# Mutating a nanobody against a Fusobacterium Suppressor of fused-like protein

The target was a Suppressor of fused-like domain-containing protein from Fusobacterium.

Target sequence: MIFHTYEWKEEYKPSSLMKGLELLKEKFEHYQVRENMIQKFHYYTENIDGYWVSFPIIVEKERAYFCPVLIEPFNNDLYQNLEDLQIKFLIRINTVPELKDKFIVK

Starting nanobody, numbered sequentially: QVQLVESGGGLVQPGGRLRLSCAASGFKGPIYLTQWYRQSPGTERELVAAIGGRRGVTDYGDSVKGRFTISRDNAKTTVYLEMNSLKPEDTATYYCSAYYRNRYYWGRGTQVTVSS

Folding the sequences together gives this model.
Amino acid sequence: MIFHTYEWKEEYKPSSLMKGLELLKEKFEHYQVRENMIQKFHYYTENIDGYWVSFPIIVEKERAYFCPVLIEPFNNDLYQNLEDLQIKFLIRINTVPELKDKFIVK
Amino acid sequence: QVQLVESGGGLVQPGGRLRLSCAASGFKGPIYLTQWYRQSPGTERELVAAIGGRRGVTDYGDSVKGRFTISRDNAKTTVYLEMNSLKPEDTATYYCSAYYRNRYYWGRGTQVTVSS
């Protein structure tokens, strides 16, 4: 099982990121934001084969990055293929002009 | 040296077909994501199609779904874009992009022109 952390390139401004994250929500069935004092969690969720799969992007003061995919209820086959789920999410992100090619493995 | 070379572009009538190829050379390991982008003058590049992951996950831009098909060979060194039912708005320079070892690599592009 392989998971990669994709992170926004340091040279890109947060305003472009936030605009892109707003536009990205239109490409998913559900969108939710949760936050604490230092992190804002953007969850992009869709149903895959009867399972709710959430793709979190974490925004902090000086960086933004992917968090591990959440699968509800848990499905071991989807979990064993996390890399493909991350690629699916990355492709979806790259359809958004403000986000295209900005997230890379760190 | 890592290189991506697009081919298969040309002039075609509306409703026509073309097959683009993106040949990769100089890569020493797997290419996890290969993308086709296109750009018309005065516009930003837009994602047309992508294929990636171990099992060949694909997705398409909304304007080409159902008309275009992306595929790759068994060696994962050449990626194809089969374009059917072409329209004048598909006229653009088509670029191949590969995500490899934490970087995006780009070809020089191939011109597709759809005109009567």

All structures and binding changes were predicted by computer, not measured in experiments.

## CDR contacts with the target's helices and strands

Step 1 combined p.Gly53Asp and p.Tyr104Asp. Binder Gly53 had grazed target Asp84 and Ile87, while Tyr104 lay against target Asp101 and Ile104. The complex was predicted to be far looser than the starting one. No reliable pose emerged; the added carboxylates may have repelled the target's aspartates.

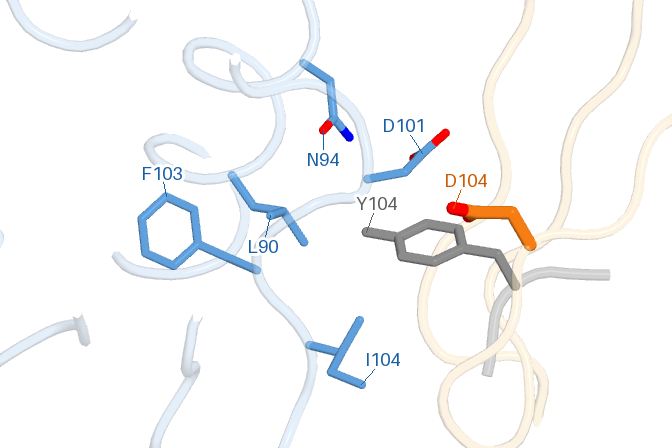
Binder p.Tyr104Asp, old side chain gray and new orange, with target Leu90, Asn94, Asp101, Phe103 and Ile104 in blue. The close-ups each come from a single predicted structure, whose polar contacts are dashed; the description keeps to bonds found in a majority of the models.

Step 2 made p.Tyr32Leu in CDR1, where tyrosine had rested on target Glu83. The computed outcome was positive for binding, and this became the baseline. Leucine kept Glu83 and added target Ile87, suggesting a better fit to that helix.

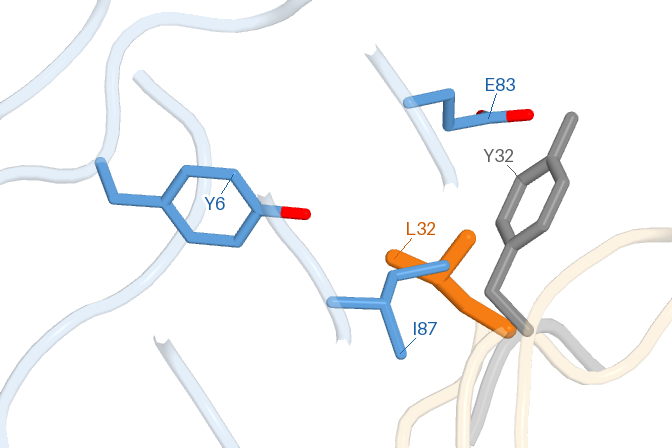
Binder p.Tyr32Leu with target Tyr6, Glu83 and Ile87.

Step 3 paired p.Arg54Leu with p.Tyr104Phe. The arginine had formed a salt bridge with target Glu83 and a backbone hydrogen bond with Asp84; the tyrosine had hydrogen-bonded to target Asn94. Predicted affinity fell steeply. No dependable pose remained; losing the charge, the hydroxyl or both could have been responsible.

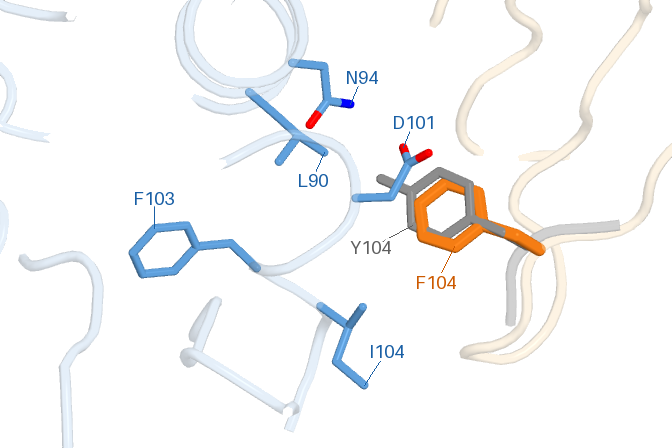
Binder p.Tyr104Phe with target Asn94, Asp101 and Ile104.

Step 4 joined p.Ile51Phe and p.Arg55Met in CDR2. The isoleucine had no consistent contact, whereas the arginine had a salt bridge to target Asp77 and hydrogen bonds to Asn81 and Asp84. The modelled association seemed to deteriorate. Methionine held only Asp84, so lost polar contacts were a plausible cause, although the phenylalanine could have contributed indirectly.

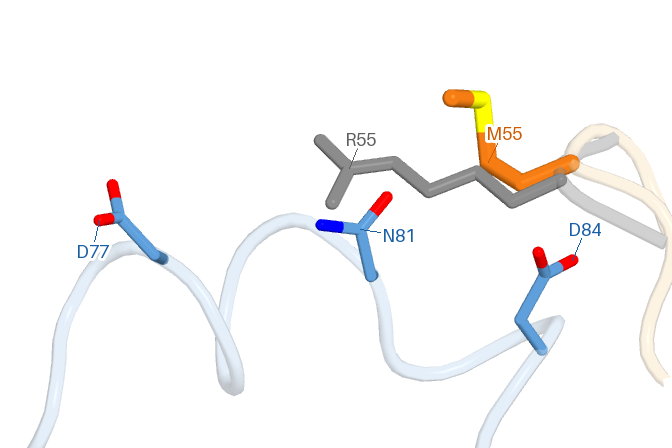
Binder p.Arg55Met with target Asp77, Asn81 and Asp84.

Step 5 introduced p.Leu33Glu in CDR1, where leucine had nestled against target Leu90 and Ile91. The nanobody became a far weaker binder in prediction. Its placement was uncertain, probably because burying a charge against hydrophobic side chains is costly.

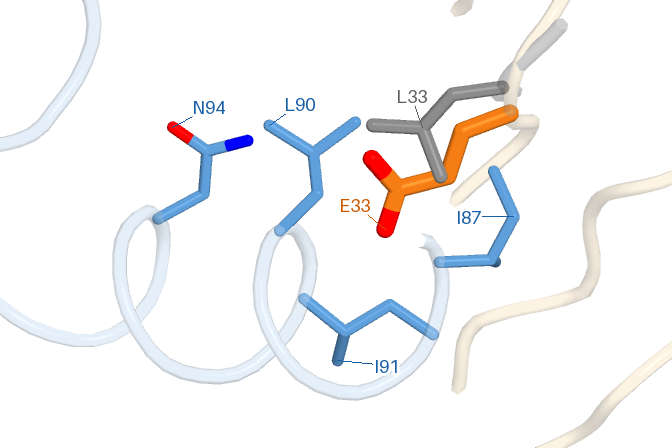
Binder p.Leu33Glu with target Ile87, Leu90, Ile91 and Asn94.

Step 6 combined p.Thr58Asn and p.Tyr104Arg. The threonine had brushed target Ile91, and the tyrosine had engaged target Asn94, Asp101 and Ile104. The predicted complex was much looser than the baseline's. Arginine formed a salt bridge with Asp101 but lost the other contacts, and binder Gln35 and Tyr37 lost their hydrogen bonds to the target. The ion pair apparently could not replace that network, though neither mutation was isolated.

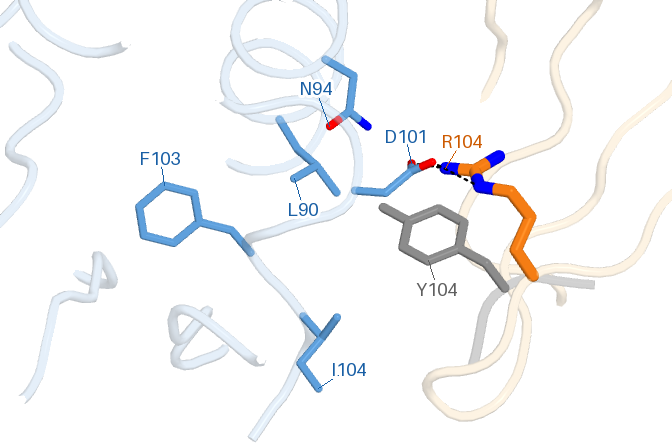
Binder p.Tyr104Arg with target Asn94, Asp101 and Ile104.

## Around target Tyr6, Ile87 and Val105

Step 7 tried p.Leu32Trp, replacing a leucine that touched target Glu83 and Ile87. The computed outcome was about flat for binding, so leucine stayed. Tryptophan also reached target His4 and Val105; the contacts did not explain why this brought no gain.

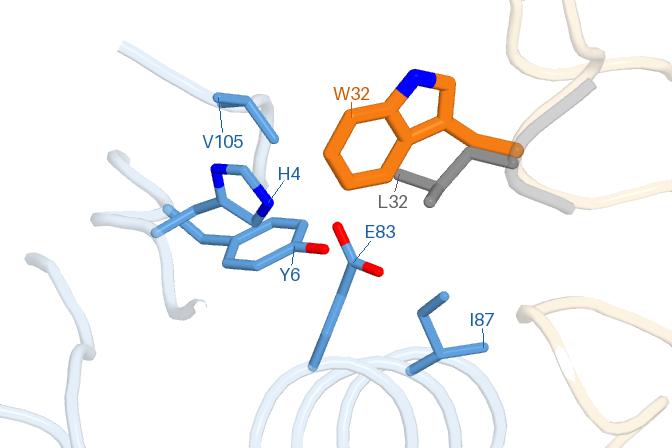
Binder p.Leu32Trp with target His4, Glu83, Ile87 and Val105.

Step 8 made p.Tyr99Ala in CDR3. The tyrosine had covered target Ile104 and Val105 and hydrogen-bonded to the latter's backbone. Predicted affinity rose, and the mutation joined the baseline. Alanine made no lasting contact, but binder Tyr104 traded its hydrogen bond with target Asn94 for one with the backbone of target Phe103. Removing the bulky ring may have let its neighbours settle more favorably.

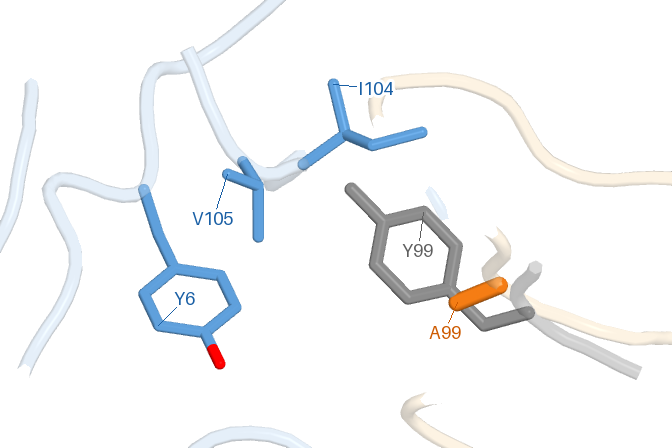
Binder p.Tyr99Ala with target Tyr6, Ile104 and Val105.

Step 9 paired p.Leu32Arg with p.Leu33Phe. The first leucine had touched target Tyr6 and Ile87, the second target Leu90 and Ile91. The modelled association seemed to worsen. Arginine reached target His4, Glu83 and Val105 instead, while phenylalanine added target Ile87. The new contacts perhaps failed to offset lost packing at position 32 or crowding at 33.

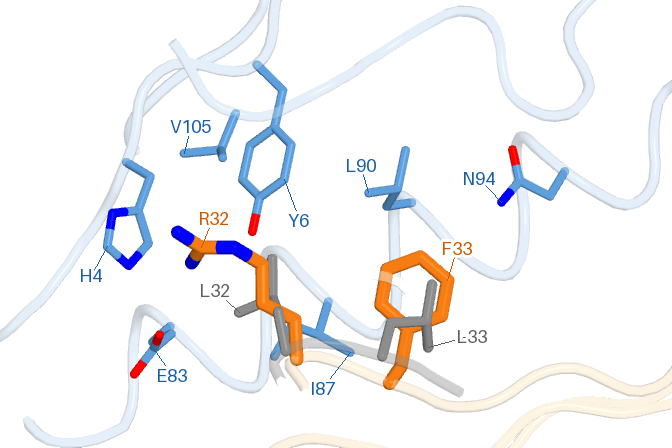
Binder p.Leu32Arg and p.Leu33Phe with target His4, Glu83, Ile87, Leu90 and Val105.

## The helical face from target Asn81 to Asn94

Step 10 combined p.Gly53Ser and p.Thr58Val in CDR2. The glycine had skimmed target Asp84 and Ile87, and the threonine target Ile91. The nanobody became a weaker predicted binder. Neither new residue held a contact. Binder Arg54 gained a salt bridge to target Glu83, but both it and Arg55 lost backbone hydrogen bonds to target Asp84, suggesting the loop had shifted.

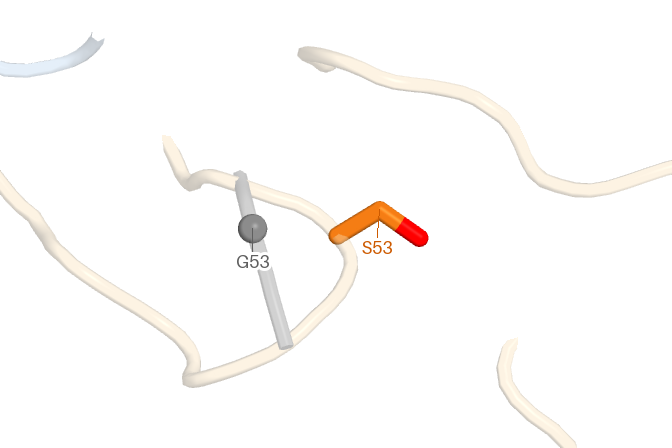
Binder p.Gly53Ser, with the old binder overlaid on the new pose and no target residue near enough to draw.

Step 11 introduced p.Gly52Asn, at a glycine only lightly touching target Ile87. The complex was expected to be far looser than the baseline's. No trustworthy pose was found; there may have been too little room for a side chain beside the helix.

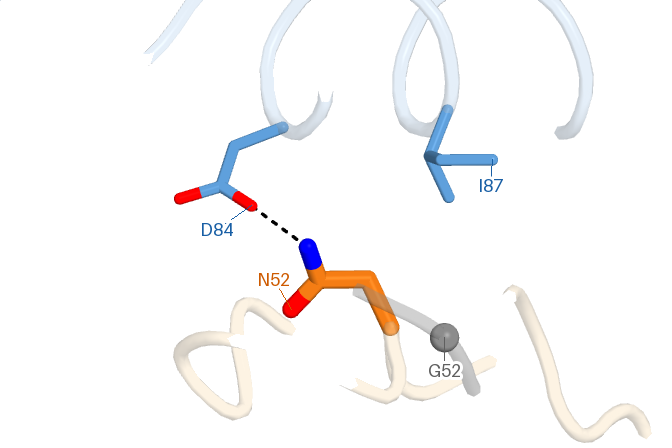
Binder p.Gly52Asn with target Asp84 and Ile87.

Step 12 joined p.Gln35Asn and p.Val57Asn. The glutamine had hydrogen-bonded to target Asn94, and the valine had leaned on target Asp84 and Lys88. The computed outcome was strongly negative for binding. Binder Asn35, one methylene shorter, no longer reached its partner, and Asn57 exchanged packing for a hydrogen bond to the backbone of target Asp84. Either loss could have mattered.

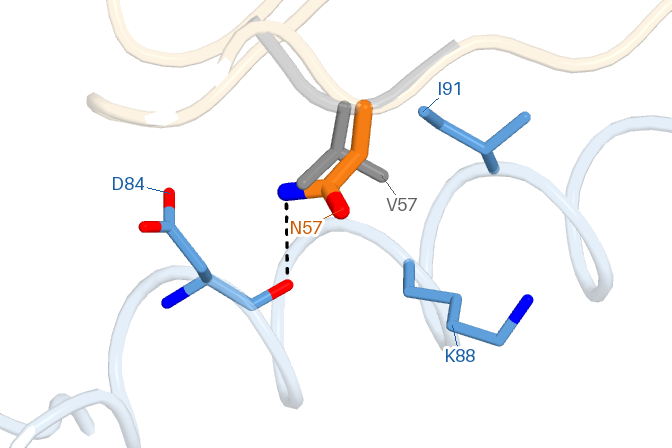
Binder p.Val57Asn with target Asp84, Lys88 and Ile91.

Step 13 tested p.Gly53Tyr alone, at the glycine beside target Asp84 and Ile87. Predicted affinity fell. Tyrosine found no stable partner, and binder Arg54 and Arg55 rearranged their contacts as in step 10. The same response to small and large side chains suggested that the loop's shape depended on glycine.

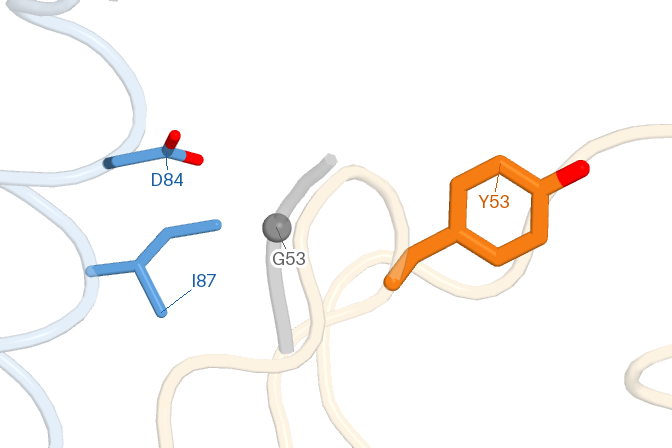
Binder p.Gly53Tyr with target Asp84 and Ile87.

Step 14 made p.Leu33Arg, replacing the leucine on target Leu90 and Ile91. The modelled association seemed to deteriorate sharply. As with glutamate, no convincing pose formed, implying that this hydrophobic patch tolerated neither charge.

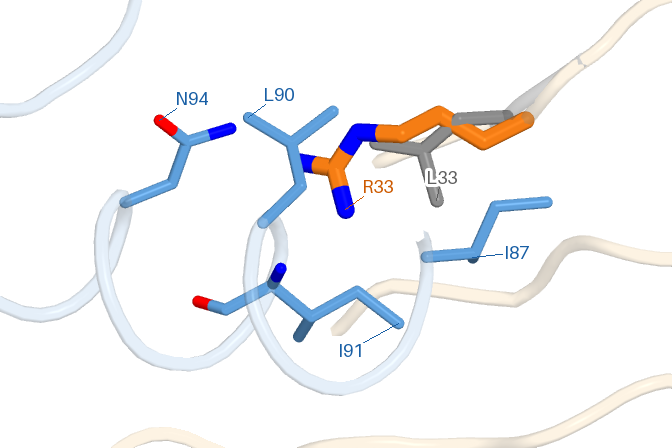
Binder p.Leu33Arg overlaid on the earlier design's pose, with target Ile87, Leu90, Ile91 and Asn94.

## The strand at target Ile104 and Val105

Step 15 introduced p.Asn102Pro in CDR3, where asparagine had only glanced against target Ile104 and Val105. The nanobody was predicted to bind about as tightly as before, and the baseline stood. Proline sat marginally against target Lys9 and Ile104, consistent with a peripheral position.

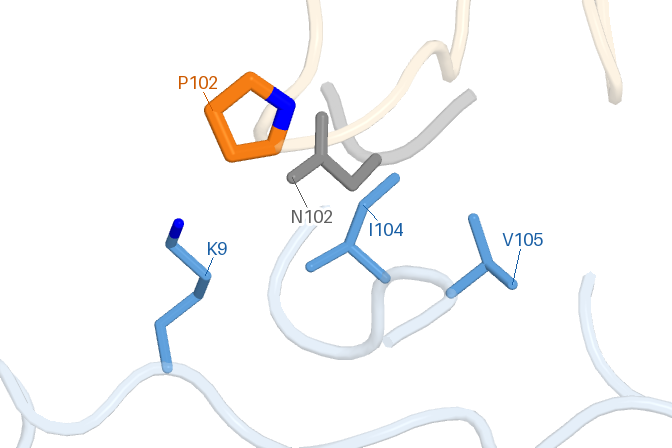
Binder p.Asn102Pro with target Lys9, Ile104 and Val105.

Step 16 paired p.Leu32Tyr with p.Arg103Lys. The leucine had contacted target Tyr6 and Ile87, and the arginine had just reached target Ile104. The predicted complex was tighter than the baseline's, and both mutations were kept. Lysine remained peripheral, while tyrosine retained leucine's partners and added target Ile104, Val105 and a hydrogen bond to the Val105 backbone. Those additions had once belonged to binder Tyr99, whose removal may have opened a site unavailable to Tyr32 at the start. A contribution from lysine could not be excluded.

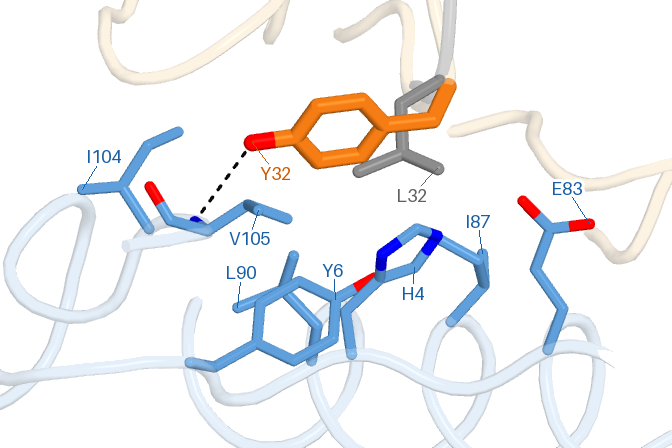
Binder p.Leu32Tyr with target Tyr6, Ile87, Ile104 and Val105.

## The whole interface

The best design came from step 16. It differed from the start only by p.Tyr99Ala and p.Arg103Lys, yet was predicted to bind far better, with a confidently modelled interface.

Final sequence: QVQLVESGGGLVQPGGRLRLSCAASGFKGPIYLTQWYRQSPGTERELVAAIGGRRGVTDYGDSVKGRFTISRDNAKTTVYLEMNSLKPEDTATYYCSAAYRNKYYWGRGTQVTVSS

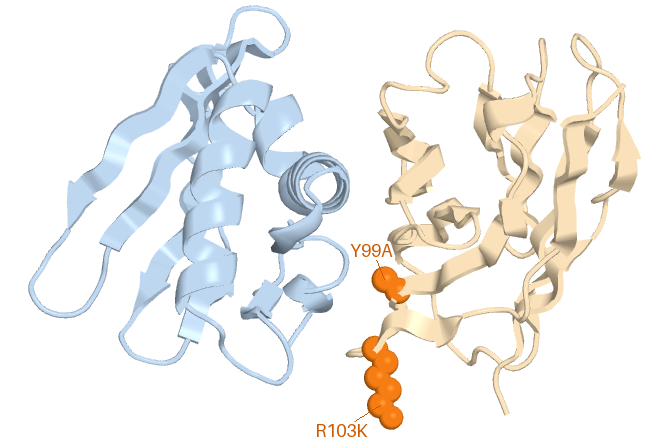
The final complex, target pale blue and binder pale orange, with side chains differing from the start as orange spheres.

The predictions favored a hydrophobic centre with polar contacts around it. Binder Leu33 covered target Leu90 and Ile91, and binder Tyr32, alongside a small residue at 99, linked target Ile87 to the Val105 strand. Binder Gln35, Tyr37 and Tyr104 supplied hydrogen bonds around target Asn94, Asp101 and Phe103. Arginines at binder positions 54 and 55 suited the acidic surface around target Asp77 and Asp84, with binder Val57 packing nearby, while binder Glu44 and Asp59 paired with target Lys100 and Arg92.

The predictions disfavored charge at binder position 33 and replacement of Gly52 or Gly53. On evidence from paired mutations only, they also argued against changing binder Gln35, Arg54, Arg55, Val57 or Tyr104.